# Side-chain replacements in a minibinder against a Sphingomonas glutathione S-transferase

The starting design is a helical minibinder of 68 residues, modelled against a largely hydrophobic, helical surface of a glutathione S-transferase from Sphingomonas. All structures and binding changes described here are computed, and none is confirmed by measurement.

Target sequence, possibly a single domain: MLTFAPMVDSETTRLVLRHYGIPYVERDHLFGWVSLLTLLHGGYGAVPLVYRLGMRLTGPRPIVDRCDAALPAATRLVPVEPDLNRQVEADWKTFNGGMGADTAVFAYFHLLPARALMTPIFAAPVPPAEARLTPMVYPVLRFLFRTLLRLSPARATQAADNIRAAFDATDLRIADGRRYLCGDRLTLGDIALAAASAPLLQPAGYGAKMPPVDAMPDAIANFIGELRAHPTAAFVDRLYADAFGAATADAD

Starting binder sequence: SYHLSPRERYLAPRMKIFLRRIADMAKDNGGLSEEIKESLKHIVKFFAEQEGLSDDYVKALNEFIDSL

In binder helix 1, R14, M15 and F18 lie against target L36 and L40, while I22, M25 and A26 gather around target F143. In helix 2, binder I36, L40 and I43 meet target F143, V140 and V137, respectively, and binder F46 and F47 flank target W33. Binder E35 forms a salt bridge with target R115, and binder S39 hydrogen-bonds to the backbone of target M136.

Replacements always refer to the binder. Each mutant is compared with the template, the best design up to that point.

## 1. R14S/L40M/F46M

The R14S/L40M/F46M mutant is predicted to bind far more weakly than the template. It cannot be placed reliably on the target. Binder R14, L40 and F46 originally contact target L40, V140 and the W33/L133 patch, respectively, so any of the three changes could be responsible.

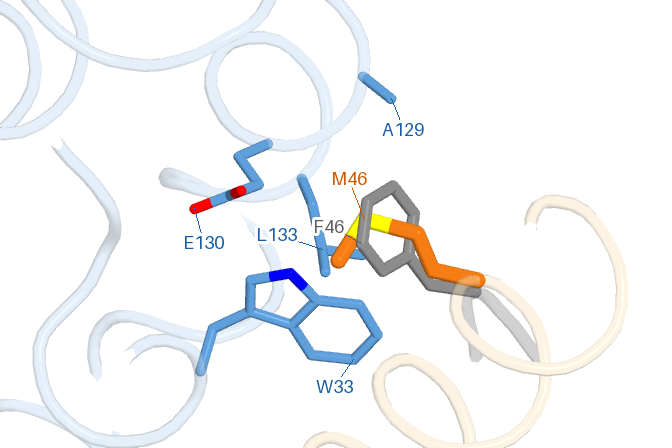
F46M beside target W33, A129, E130 and L133, with the old side chain gray, the new one orange and target residues blue. Only one of the repeated predictions is pictured each time, with dashes for its possible hydrogen bonds; some don't hold up in repeat predictions, and the text doesn't count them.

## 2. I22L/E35Q

With I22L/E35Q introduced, predicted affinity holds about steady, and the template is kept. Binder residue 22 stays hydrophobic but moves from target F143 to L144. Binder Q35 still rests against target P139 but, being neutral, loses the salt bridge to R115. That bridge appears dispensable, unless the leucine compensates for it.

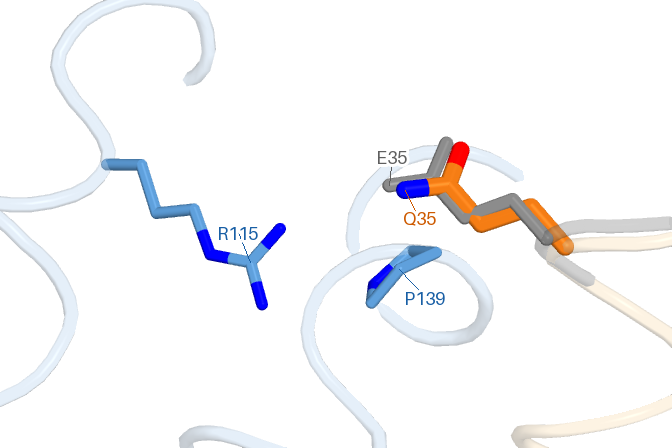
E35Q with target R115 and P139.

## 3. R21Y/F46D

Introducing R21Y/F46D is expected to lower binding sharply. No dependable binding mode emerges. Binder R21 has no persistent target contact to lose, which makes F46D the likelier cause: it substitutes a small, charged group for a ring lying against target W33 and L133, close to acidic E130.

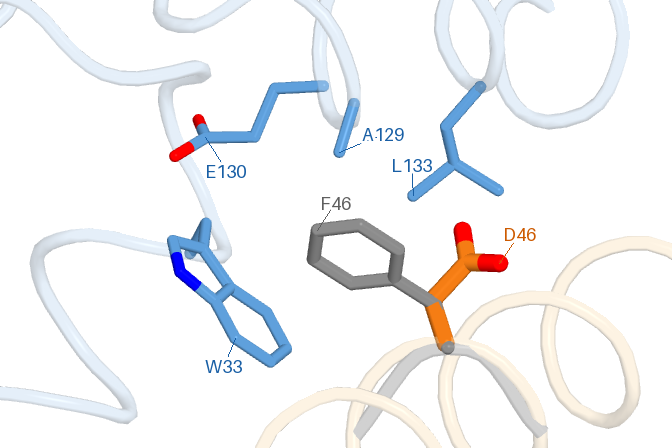
F46D overlaid on the template's pose, with target W33, A129, E130 and L133.

## 4. L40I/F46Y/F47M

The L40I/F46Y/F47M mutant looks like a weaker binder in the model. Binder I40 only grazes target V140, Y46 loses target W33, and M47 keeps neither of the phenylalanine's partners, target W33 and L40. The binder shifts, and helix 1 also loses contacts. Keeping these positions broadly hydrophobic seems insufficient without the matching shapes.

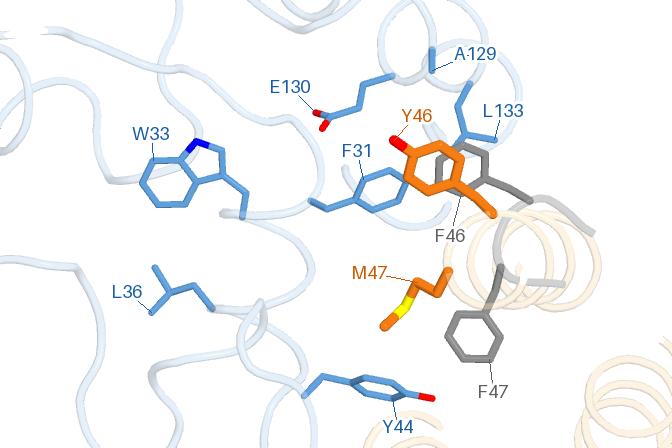
F46Y and F47M near target W33, L36 and L133.

## 5. I36F/S39H/F46M

With I36F/S39H/F46M introduced, computed affinity falls. Binder F36 adds target V140 to F143, H39 retains the hydrogen bond to target M136, and M46 still reaches target W33 and L133. Although some contacts form elsewhere, binder I22 leaves target F143 and binder E35 leaves target R115 and P139. The bulkier residues at 36 and 39 may displace their neighbours.

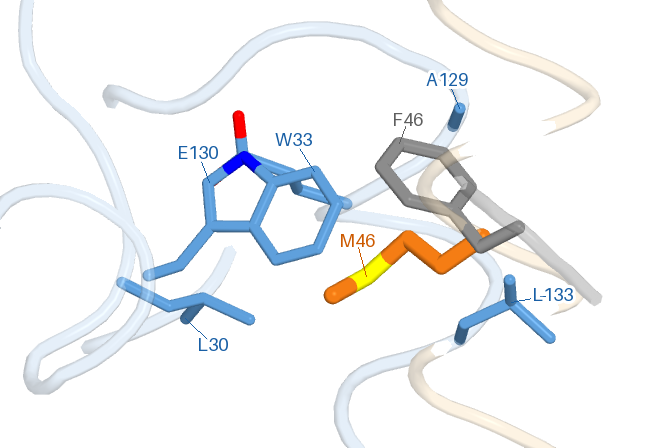
F46M with target L30, W33, A129, E130 and L133.

## 6. L11Y/I36L

Introducing L11Y/I36L is predicted to raise binding, and this mutant becomes the template. Where binder L11 only brushes target L40, the larger tyrosine lies against both L40 and H41. In helix 2, binder L36 keeps target F143 and adds V140, perhaps because leucine branches farther from the backbone than isoleucine. Either replacement, or both, may supply the gain.

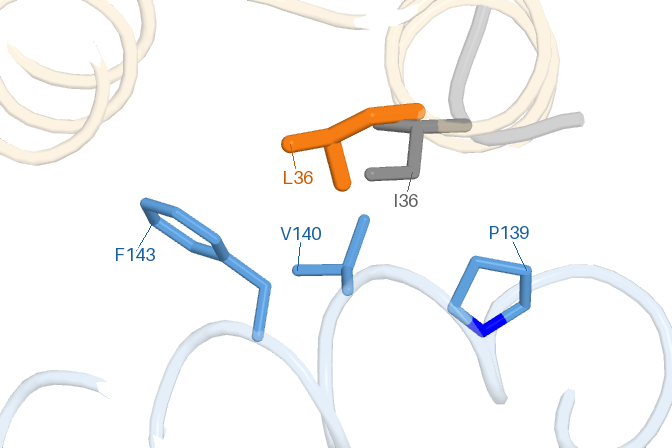
I36L with target P139, V140 and F143.

## 7. I22L/L40K/E51K

The I22L/L40K/E51K mutant is modelled as a far poorer binder. Its position on the target is unresolved. I22L is tolerated in mutant 2, and binder E51 only skims target H41. Suspicion therefore falls on L40K, which brings a charge to a position facing nonpolar target V140.

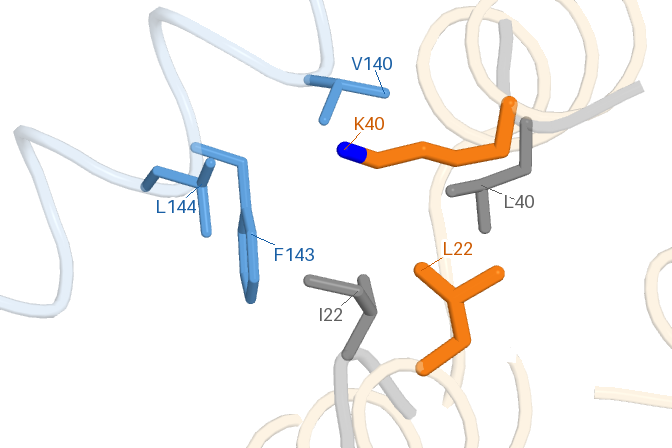
I22L and L40K overlaid on the template's pose, with target V140, F143 and L144.

## 8. Y11F/A26L

With Y11F/A26L introduced, predicted affinity drops steeply. Binder F11 preserves the contacts with target L40 and H41. Binder L26 reaches target V140 as well as F143, but binder I22 and M25 both lose F143, and M25 also loses target T147. The larger side chain at 26 plausibly holds helix 1 away from the surface.

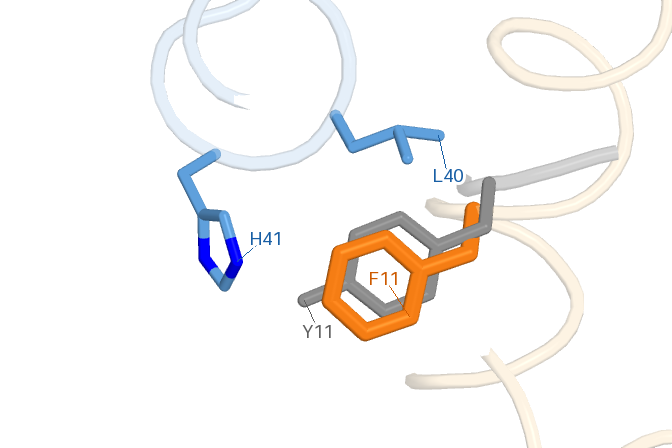
Y11F with target L40 and H41.

## 9. M15L/F18N

Introducing M15L/F18N is expected to weaken binding. Binder L15 gives up the methionine's contact with target L40, and the small, polar N18 scarcely meets target L36. Binder Y11 and R14 also detach from target L40. Helix 2 gains some contact, apparently too little to offset this loss of hydrophobic cover.

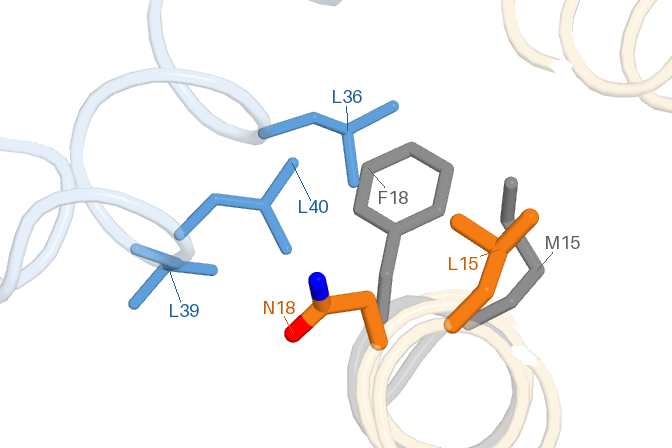
F18N and M15L with target L36, L39 and L40.

## 10. Y10F/I22E

The Y10F/I22E mutant looks much weaker than the template in the prediction. Binder F10 touches target H41 but lacks the hydroxyl that hydrogen-bonds to its backbone. Binder E22 trades close contact with target F143 for a glancing approach to V140, F143 and L144. A carboxylate probably suits this nonpolar patch poorly, though the lost hydrogen bond may also count.

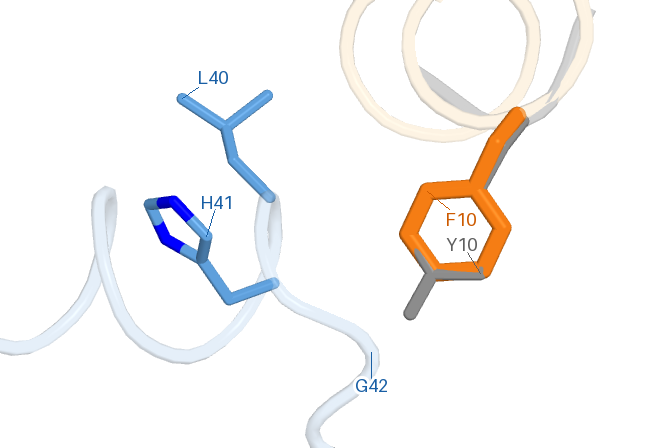
Y10F with target L40, H41 and G42.

## 11. A26G/S39E/F47Q

With A26G/S39E/F47Q introduced, computed affinity falls greatly. The model finds no convincing arrangement of the complex. Glycine removes the methyl group facing target F143 and tends to destabilize helices, glutamate puts a charge beside target M136 and P139, and glutamine replaces a ring contacting target L40. These effects cannot be separated.

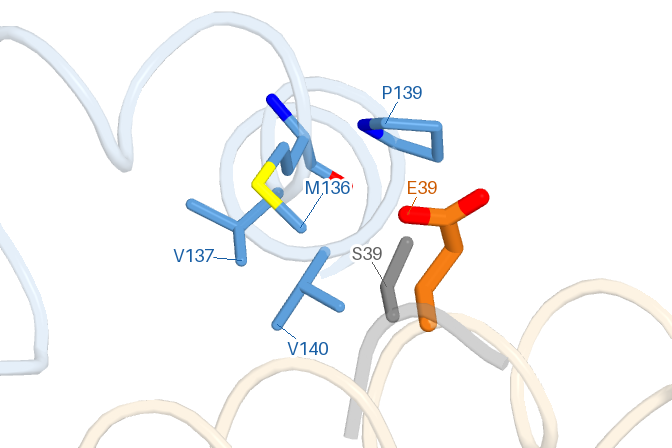
S39E with target M136, V137, P139 and V140.

## 12. Y11D/L36V/I43T

Introducing Y11D/L36V/I43T is predicted to reduce binding severely. Binder D11 loses target H41 and hardly reaches L40, binder V36 keeps target F143 but loses V140, and binder T43 retains little of the isoleucine's contact with target V137 and V140. All three side chains are smaller and two are more polar, which likely leaves the surface poorly covered despite new contacts elsewhere.

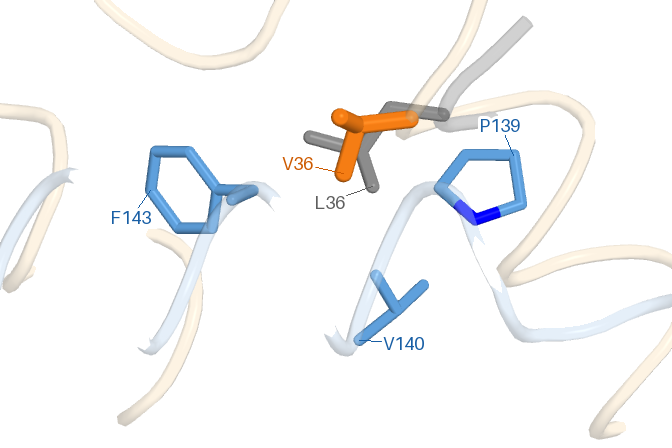
L36V with target P139, V140 and F143.

## 13. A26Q/L40I/I43L

The A26Q/L40I/I43L mutant is expected to be a much poorer binder. Binder Q26 still meets target F143, but binder I40 again only grazes target V140, and binder L43 turns from target V137 and V140 to W33. Binder Y11 also loses its partners. Leucine and isoleucine differ only in branching, so shape may matter here, alongside the added bulk at 26.

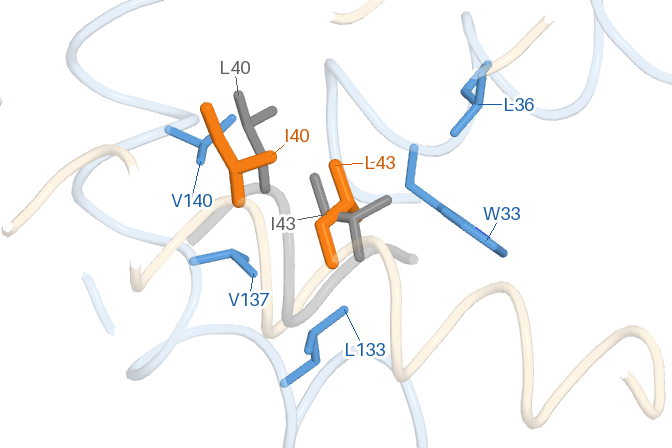
I43L and L40I with target W33, L36, L133, V137 and V140.

## 14. I17V/A26L

With I17V/A26L introduced, modelled affinity declines sharply. The shorter binder V17 no longer reaches target L39. Binder L26 spreads over target V140, F143 and L144, and the backbone of binder M25 gains a hydrogen bond to target T147, yet binder I22 and M25 again lose target F143. This repeat of mutant 8 strengthens the inference that leucine crowds the site.

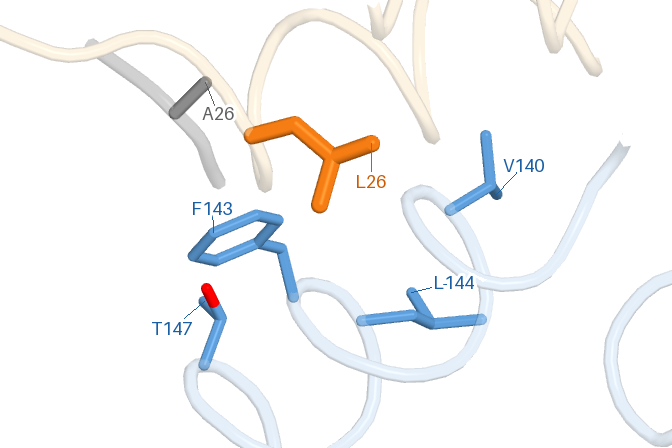
A26L with target V140, F143, L144 and T147.

## 15. E8D/N29E/D56N

Introducing E8D/N29E/D56N is predicted to strengthen binding, and the mutant becomes the template. Binder positions 8 and 56 have no lasting target contact before or after. In the loop following helix 1, binder N29 is likewise unengaged, whereas the longer, acidic E29 lies against target F143 and forms a salt bridge with R146. N29E is thus the likeliest contributor, although it is not tested alone.

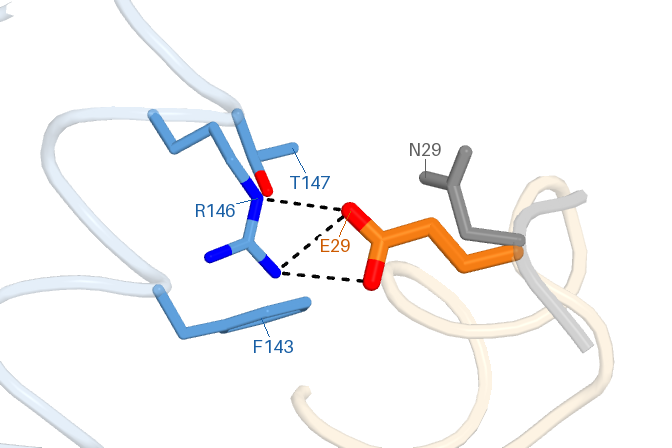
N29E with target F143, R146 and T147.

## 16. E35A/L40K

The E35A/L40K mutant is computed to bind far less well. No reliable complex is obtained. Alanine removes the side chain that meets target R115 and P139, but mutant 2 loses that salt bridge without evident cost. Lysine facing target V140, shared with mutant 7, is the more probable cause.

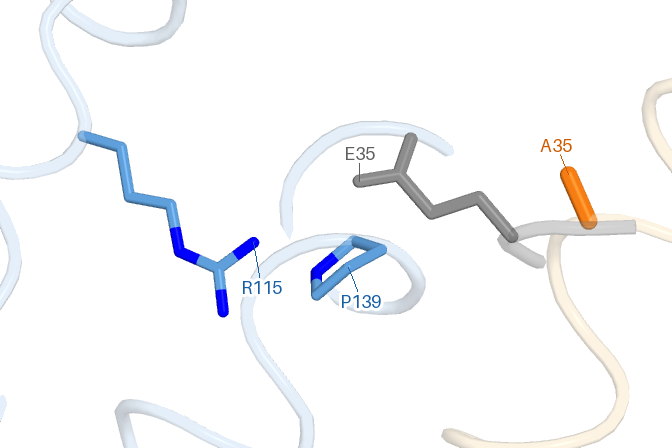
E35A with target R115 and P139.

## 17. Y11W/A26Y/S39V

With Y11W/A26Y/S39V introduced, predicted affinity falls a long way. The binder's placement is again uncertain. Tryptophan replaces a tyrosine that now hydrogen-bonds to target H41, valine lacks the hydroxyl for bonding to the backbone of target M136, and tyrosine at 26 may crowd target F143. No single replacement can be blamed.

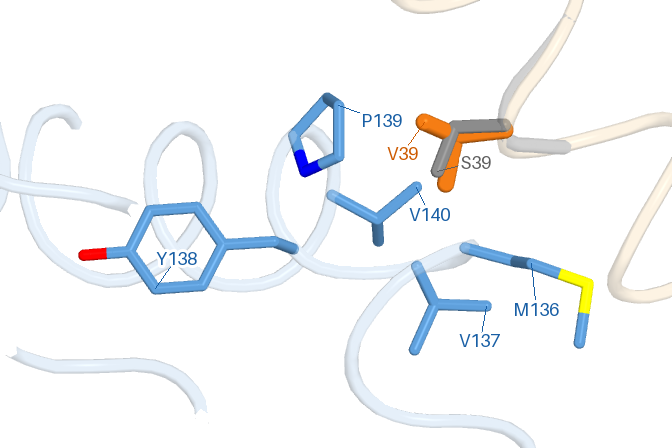
S39V overlaid on the template's pose, with target M136, V137, Y138, P139 and V140.

## The final design and what the target favors

The best design is mutant 15, which carries E8D/L11Y/N29E/I36L/D56N relative to the start. It is predicted to bind far better than the starting design, and its interface is modelled with confidence.

Final binder sequence: SYHLSPRDRYYAPRMKIFLRRIADMAKDEGGLSEELKESLKHIVKFFAEQEGLSDNYVKALNEFIDSL

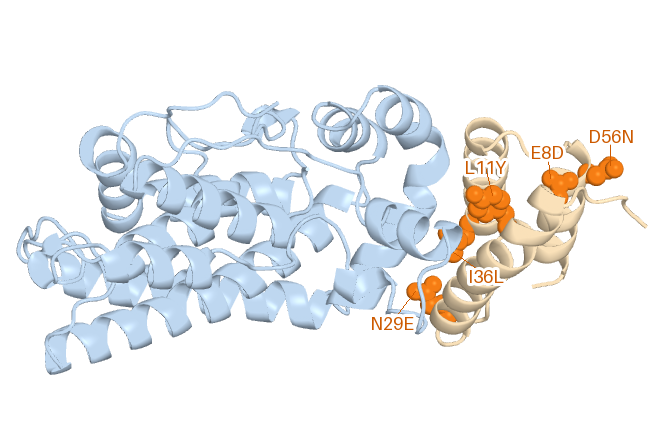
The final complex, with the target pale blue, the binder pale orange and side chains that differ from the start as orange spheres.

The predictions favor a closely fitted hydrophobic centre, although preferences at single positions are inferred from combined replacements. Over target V137, V140 and F143, they favor leucine at binder 36 and 40, isoleucine at 43, and isoleucine or leucine at 22. Alanine suits binder 26, apparently leaving room for I22 and M25 to reach target F143. Phenylalanine is favored at binder 46, against target W33 and L133, and at 47, against target L40 and H41. Binder M15, I17 and F18 provide nonpolar cover for target L40, L39 and L36, respectively.

Around this centre, the predictions favor tyrosine at binder 11 beside target H41, serine at 39 for the backbone of target M136, and glutamate at 29 opposite target R146. The salt bridge from binder E35 to target R115 seems less important.

The changes to avoid, by these predictions, are charges at binder 22, 40 and 46, bulky residues or glycine at 26, and smaller, polar substitutes for the hydrophobic side chains. Even conservative exchanges at binder 40, 43 and 46 occur only in mutants with weaker predicted binding.